# Editing a minibinder against a Roseobacter DUF3775 protein

Our target was a DUF3775 domain-containing protein from an uncultured Roseobacter species, possibly just one domain of it. The site spanned helices and loops, with acidic residues at one end and a mixed aromatic and polar surface at the other.

Here is the target: MLDIAVTKVAQIILYGHEIDRAEAELRGFLETLNEDECHSLIAIMWIGRDSFSADEYSEALETAKREAVTPTADYLIGTPHFADHLEAGLELLGTSASDAEQSLL

And here is the starting binder, 87 residues long: SNLEGLTPEEAVARLEEIFDERAPILEREVAAASPADRARAKRRMKRVLYGIGDGIIAVEYVAERGREEVDYSEVYRASLRLLRELQ

Modelled complex:
């Protein structure tokens, strides 16, 4: 079970597709997340970039908790293709990223 | 270690050099892996290469936002851990 609502991840993805004009909004949104949500978000991204398999969600989550050095907003926004990684991560974890994104439009 | 005593700019440059040196080697190792092992080998490669990128992001954060307010040695040690895993 993810520790961040899928709709929150979808919102982050939508901001990421428009990052050139939505960075401030995205940063503000990321700063509202609690630590459990931030670690879950990072784990989803790591699965999407194929650093961990979907079966390794718990290991990815534990690694995110242990290795947190950079604030989540700075890390995520600084990560190339983060929105694409989050989309792929949701799909690999059994959630339609496209459906979640569509629900917000 | 190679990052001790470096400016943030030198640390980023060194991490970029390591990325460029290691990426083709790791890609050849993945290509040489048996079909049964290839997916796991690719994930290990991605952990290494993305770990370097994560280290660069951390160094840039320290250089731009919180040099006096952030424990630079902790960020530096995280970057060193990534480099040791790559060695």
């Amino acid at each position: 079970m993810l520790d961040i609502a899928v709709t929150k991840v979808a919102q982050i993805i939508l901001y990421g597709h428009e990052i050139d004009r939505a960075e401030a909004e995205l940063r503000g949104f990321l700063e509202t997340l609690n630590e459990d949500e931030c670690h879950s978000l990072i784990a989803i991204m790591w699965i999407g970039r194929d650093s961990f398999s979907a079966d390794e969600y718990s290991e990815a989550l534990e690694t995110a908790k242990r290795e947190a050095v950079t604030p989540t907003a700075d890390y995520l926004i600084g990560t190339p293709h983060f929105a694409d990684h989050l989309e792929a991560g949701l799909e690999l974890l059994g959630t339609s990223a496209s459906d979640a994104e569509q629900s917000l439009l | 270690s190679n990052l001790e005593g470096l400016t943030p700019e030198e640390a980023v440059a060194r991490l970029e050099e390591i990325f460029d040196e290691r990426a083709p080697i790791l890609e050849r190792e993945v290509a040489a892996a048996s079909p049964a092992d290839r997916a796991r080998a690719k994930r290990r490669m991605k952990r290494v290469l993305y770990g370097i990128g994560d280290g660069i992001i951390a160094v840039e954060y320290v250089a731009e936002r919180g040099r006096e307010e952030v424990d630079y040695s902790e960020v530096y040690r995280a970057s060193l851990r990534l480099l040791r895993e790559l060695q």

The binder's second helix made most of the contacts. Its R43, K46 and R47 faced the target loop around D50, its Y50 and D54 met target R49, and its I57 and Y61 lay along the target stretch from T70 to T79.

Every structure and binding outcome here was computed, not measured. In each round, a script edited the best design so far, which we'll call the reference.

## Round 1: D54->M/A58->E

D54->M/A58->E sharply weakened predicted affinity, leaving no reliable pose. Binder D54 had formed a salt bridge with target R49 and a hydrogen bond with Y75, and methionine could supply neither. The other edit put a charge where alanine had grazed target V69 and T70.

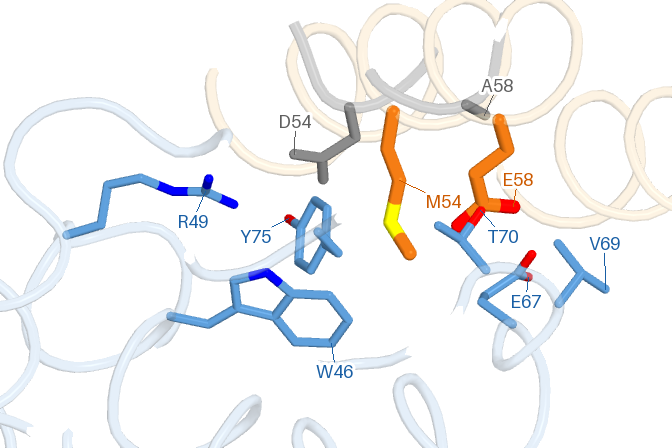
D54->M/A58->E near target R49, V69, T70 and Y75, with old side chains gray, new ones orange and target residues blue. Only one of the repeated predictions is pictured each time, with dashes for its possible hydrogen bonds; the description keeps to bonds found in a majority of the models.

## Round 2: R43->K/D54->N

R43->K/D54->N sent predicted binding steeply downward, with no trustworthy placement. These looked like gentle edits, but asparagine lacked the charge to pair with target R49, and lysine lacked the flat guanidinium of R43, which had lain along target D50 through S53. Either could have mattered.

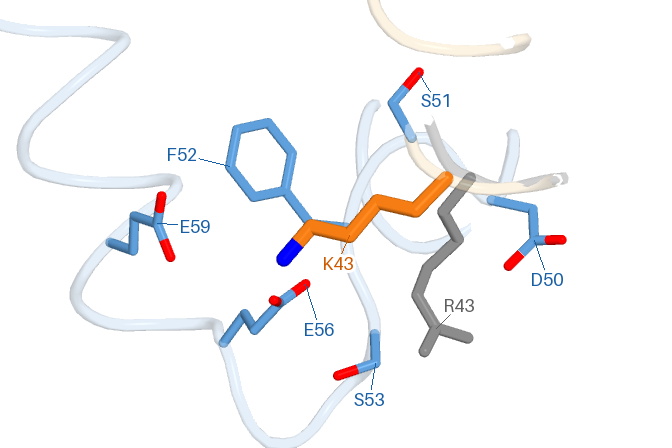
R43->K, overlaid on the earlier pose, beside target D50 through S53.

## Round 3: Y50->S/R81->G

With Y50->S/R81->G, the modelled binder held the target far less firmly and had no dependable pose. Serine was probably too small to replace the binder's tyrosine against target R49. Binder R81 had made no lasting contact, though glycine might have loosened its helix.

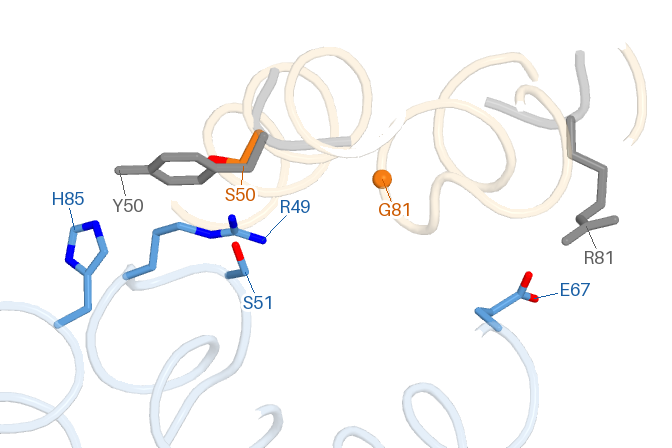
Y50->S/R81->G with target R49, S51, E67 and H85.

## Round 4: R43->F/K46->Y/Y50->L

R43->F/K46->Y/Y50->L was flagged for a large drop in predicted affinity, and its position was uncertain. The binder gave up positive charges facing an acidic loop, including the salt bridge to target D50, along with its ring against target R49.

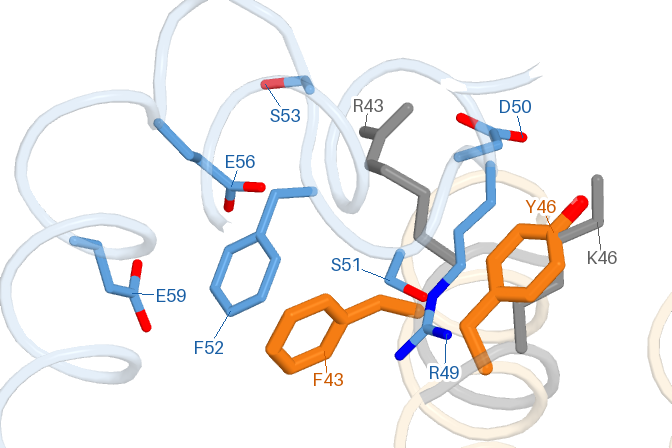
R43->F/K46->Y, overlaid on the earlier pose, near target R49 through S53.

## Round 5: R40->A/I57->P

Our calculations indicated that R40->A/I57->P strongly disfavored the complex, which had no convincing arrangement. Binder R40 had made no regular contact, whereas I57 had rested on target Y75, G78 and T79. Proline, lacking a backbone amide hydrogen, may also have disrupted the binding helix.

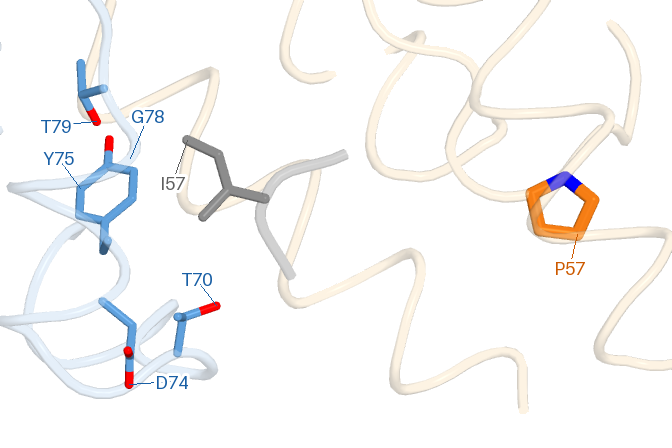
I57->P, overlaid on the earlier pose, against target Y75, G78 and T79.

## Round 6: Y50->E/Y61->S

Y50->E/Y61->S greatly weakened predicted affinity and yielded no credible pose. You might expect glutamate to suit target R49, but any attraction apparently fell short. The binder also lost the ring that had covered target T70, P71 and D74.

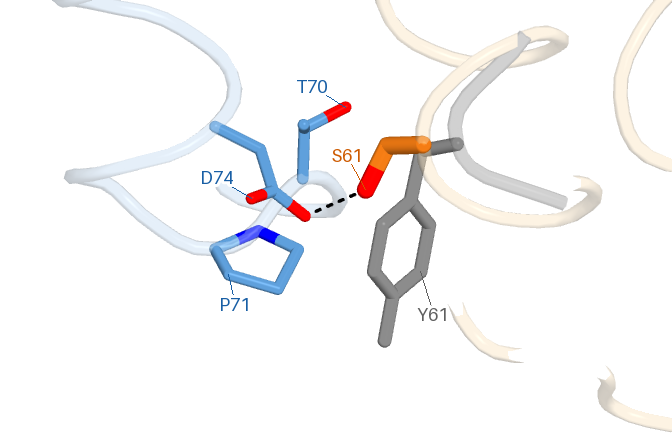
Y61->S beside target T70, P71 and D74.

## Round 7: K46->L/R47->K

K46->L/R47->K moved predicted binding in neither direction. Binder L46 still touched target D50, and K47 still touched S51 and F52. The salt bridges to D50 and E56 disappeared, as did the hydrogen bond to the S51 backbone, so these seemed dispensable here. The starting design remained the reference.

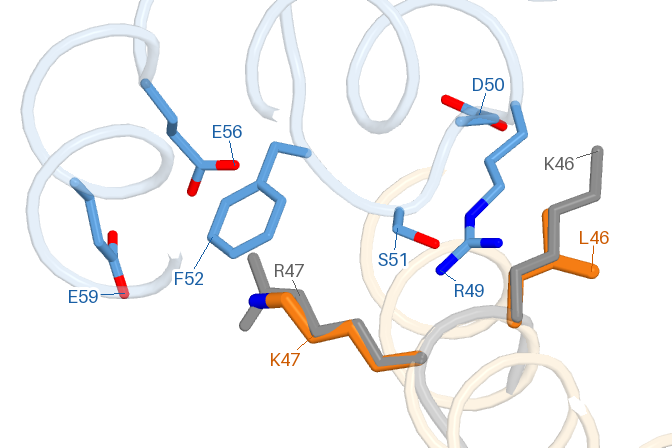
K46->L/R47->K facing target D50, S51, F52 and E56.

## Round 8: K42->R/G53->Q

With K42->R/G53->Q, the modelled binder held the target more firmly, and this became the reference. Binder position 42 still only brushed target D50, and position 53 made no sustained contact. The benefit may have been indirect: binder R43 gained a salt bridge to target E56, and replacing glycine could have steadied the helix.

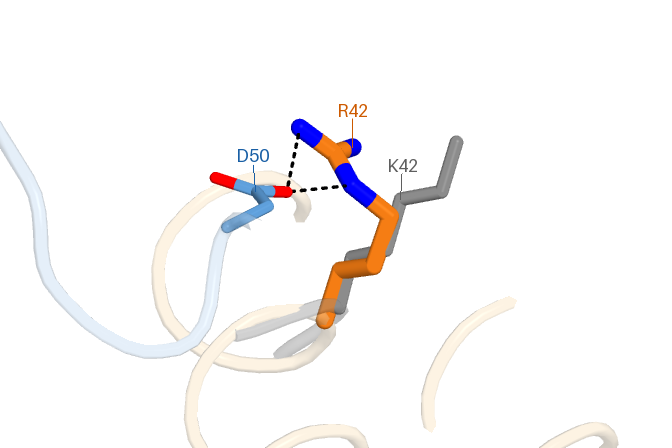
K42->R near target D50.

## Round 9: R43->I/K46->E/I57->M

R43->I/K46->E/I57->M registered a steep fall in predicted affinity, with no reliable pose. Isoleucine could not keep the salt bridge to target E56, and glutamate presumably repelled target D50. Flexible methionine also replaced the branched side chain against target Y75.

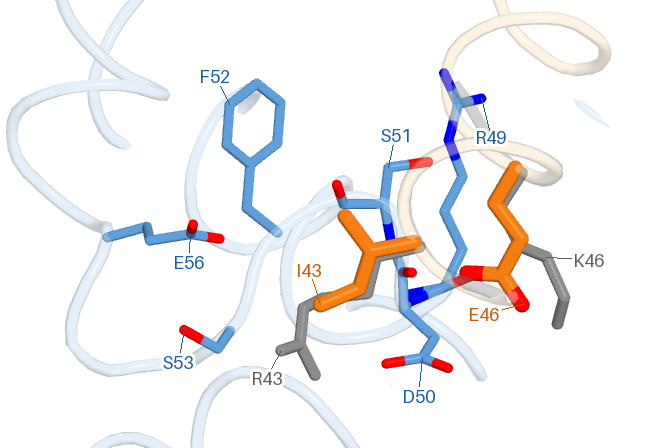
R43->I/K46->E, overlaid on the earlier pose, near target D50, S51 and E56.

## Round 10: R42->L/Y61->M

Our calculations indicated that R42->L/Y61->M favored complex formation, so both edits were carried forward. Binder L42 no longer brushed target D50, and M61 kept D74 but lost T70 and P71. Binder K46 recovered a salt bridge to D50 that had lapsed in the reference, which may have helped.

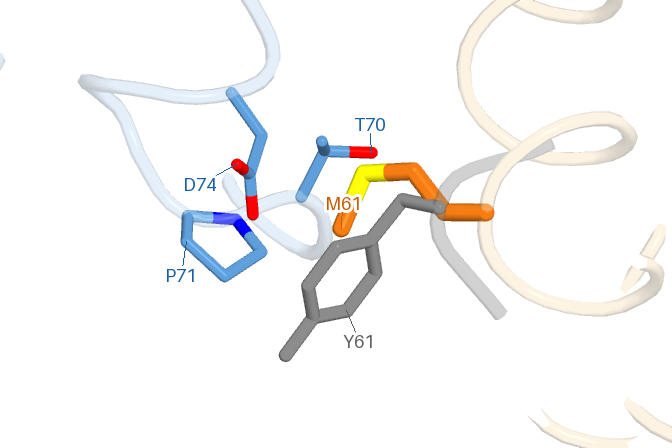
Y61->M with target T70, P71 and D74.

## Round 11: M61->Y/S79->T

M61->Y/S79->T weakened predicted affinity considerably. Yet the binder's tyrosine regained target T70 and P71, and position 79 had no persistent contact before or after. The contacts did not explain the loss.

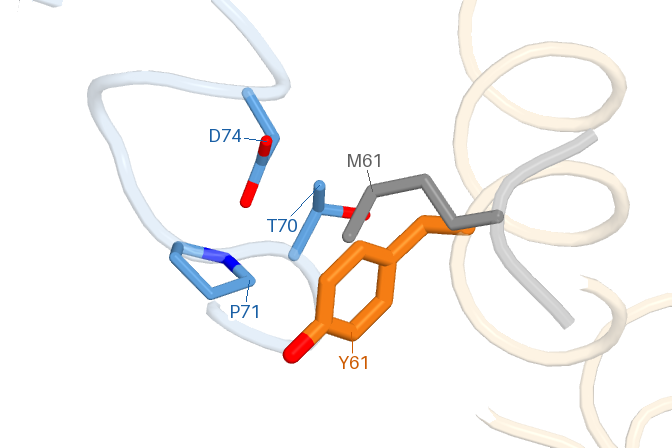
M61->Y beside target T70, P71 and D74.

## Round 12: E27->A/K46->R/M61->Y

For E27->A/K46->R/M61->Y, predicted binding pointed sharply downward. Binder R46 preserved the salt bridge to target D50, Y61 again reached T70 and P71, and position 27, in the first helix, stayed off the interface. Again, the contacts offered no explanation.

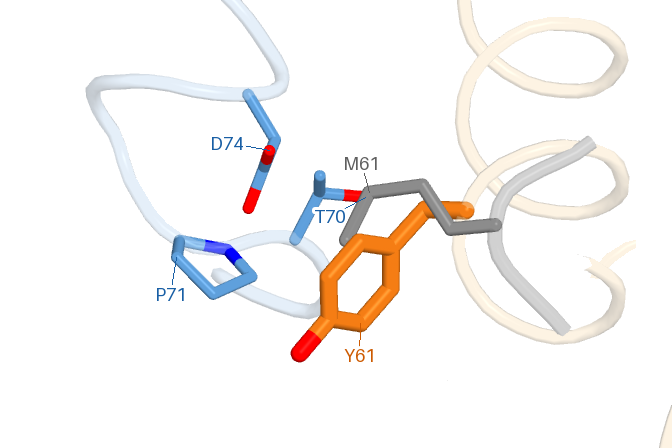
M61->Y against target T70, P71 and D74.

## Round 13: R47->N/M61->L

With R47->N/M61->L, the modelled binder held the target much less firmly. Leucine kept target D74, but the short, neutral asparagine only skimmed D50 and S51, losing the backbone hydrogen bond, the F52 contact and the E56 salt bridge. Binder R43 and K46 also stopped packing against D50, and I57 left T79 while L80 met target P80, suggesting a shifted pose.

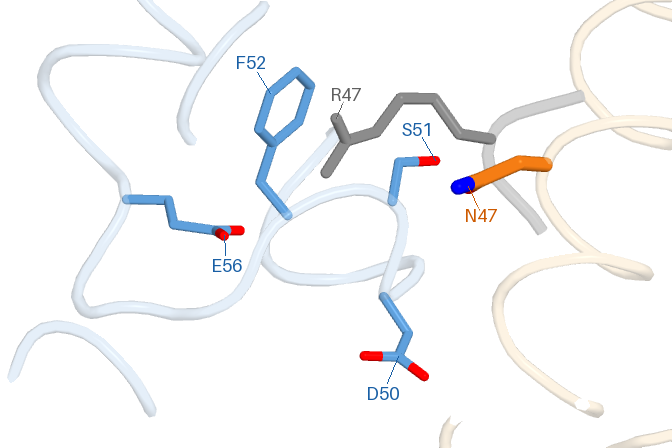
R47->N facing target D50, S51, F52 and E56.

## Round 14: E27->A/M61->Y/L80->E

E27->A/M61->Y/L80->E registered a rise in predicted affinity and became the reference. Binder Y61 once more covered target T70, P71 and D74, while positions 27 and 80 made no stable contact. Compared with round 12, this design kept K46 and added E80, so either could account for the difference. Tyrosine alone evidently did not decide the outcome.

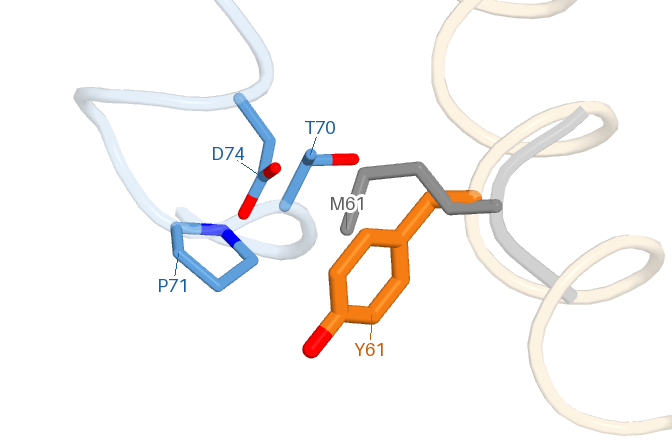
M61->Y alongside target T70, P71 and D74.

## Round 15: S1->V/R47->I

Our calculations indicated that S1->V/R47->I strongly disfavored the complex. Binder position 1 stayed off the interface, while I47 touched only target S51, without arginine's polar bonds or F52 contact. Binder R43 lost the salt bridge it had by then formed with target D50, and K46 lost its packing there. A new contact between binder Y50 and target H85 apparently did not compensate.

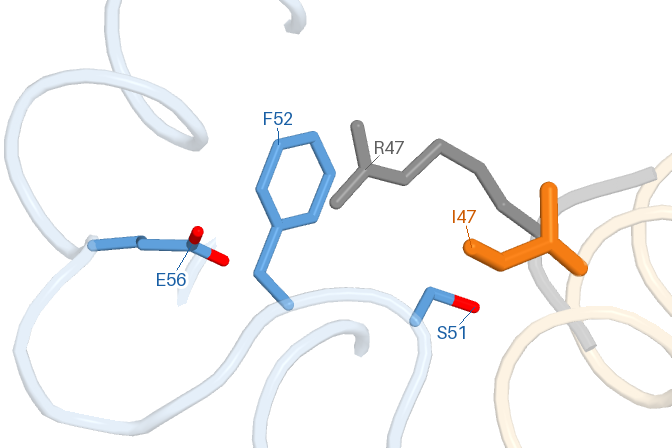
R47->I near target S51, F52 and E56.

## Round 16: R43->S/R47->L

R43->S/R47->L weakened predicted affinity, though less drastically. Binder S43 offered a hydrogen bond to target D50 in place of arginine's salt bridge and broad packing, and L47 made no lasting contact. Binder K46 stopped packing on D50, while Q53 reached target P80. Losing positive charge and reach at the acidic loop was a plausible cause.

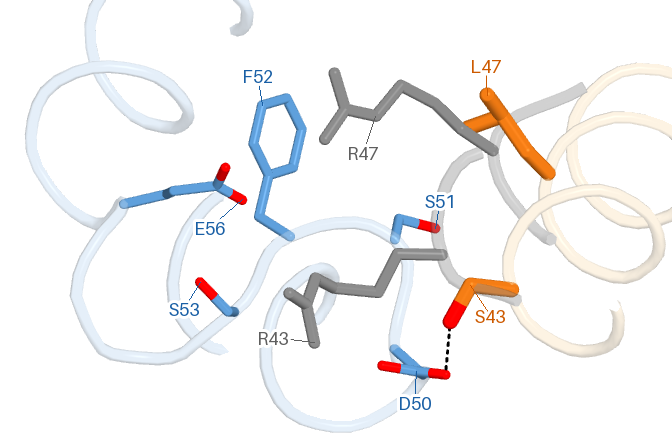
R43->S/R47->L beside target D50 through S53 and E56.

## Round 17: Y50->M/I57->Y/Y61->R

Y50->M/I57->Y/Y61->R drove predicted binding far downward. Binder M50 still touched target R49, but bulky Y57 left Y75, G78 and T79 for P80. Binder R61 hydrogen-bonded to the target D74 backbone while giving up T70 and P71. The helix seemed to have resettled, since K46 and R47 gained target S51 and R43 lost its D50 salt bridge.

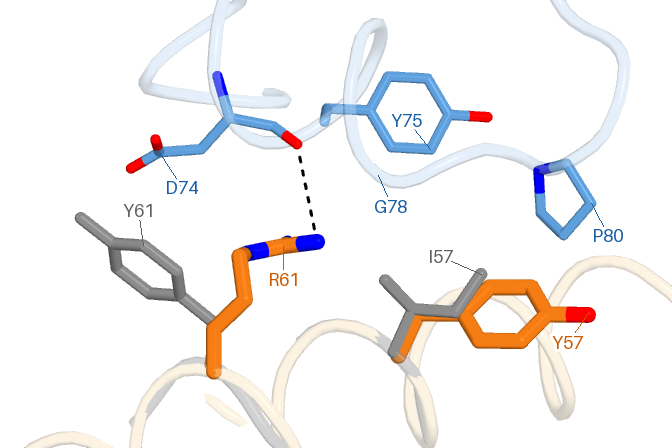
I57->Y/Y61->R, with the old binder overlaid on the new pose, near target D74, Y75, G78 and P80.

## Round 18: R43->Y/D54->Q/R65->M

With R43->Y/D54->Q/R65->M, the modelled binder held the target far less firmly and found no dependable pose. Binder R65 had made no regular contact, but the other edits removed the charges paired with target D50 and R49, probably loosening both attachments.

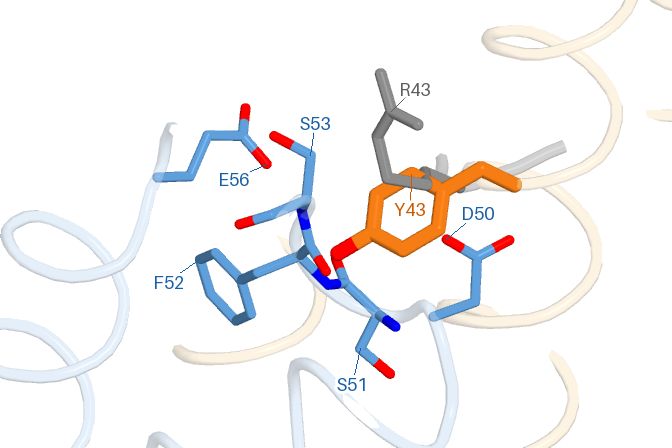
R43->Y, overlaid on the earlier pose, beside target D50 through S53.

## The resulting design

The best design came from round 14: SNLEGLTPEEAVARLEEIFDERAPILAREVAAASPADRARALRRMKRVLYGIQDGIIAVEYVAERGREEVDYSEVYRASERLLRELQ

It carried E27->A/K42->L/G53->Q/L80->E relative to the start, and its predicted binding was far better, with a confidently modelled interface. None of those residues contacted the target consistently, so their contribution was presumably indirect.

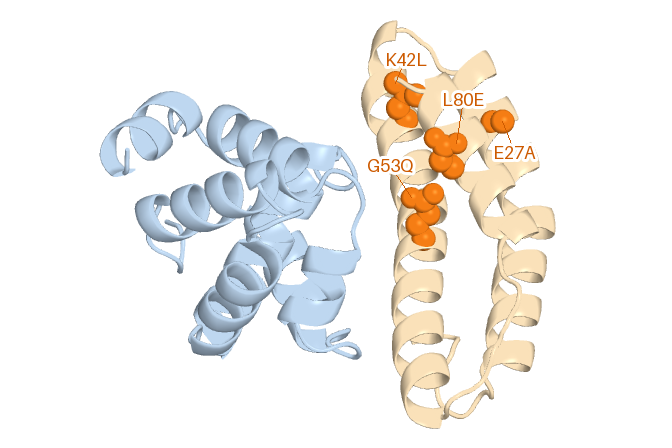
The final complex, with the target pale blue, the binder pale orange and side chains differing from the start as orange spheres.

## What this target wants

Because edits always came in groups, these preferences are inferences. At the target's acidic loop, the predictions favored arginine at binder 43 and a long, positive side chain at 47. Lysine at 46 paired with target D50, although leucine was tolerated alongside K47.

In the middle, they favored binder Y50 against target R49, and D54 bridging target R49 and Y75. Every variant that replaced D54 lost a reliable pose, even with asparagine. Farther along, they favored isoleucine at binder 57 against target Y75, G78 and T79, and tyrosine or methionine at 61 over D74.

The predictions argued against uncharged residues at binder 43, 47 or 54, an acid facing target D50, and proline or a bulky ring at binder 57. The favored design kept its original contact residues and changed the positions around them.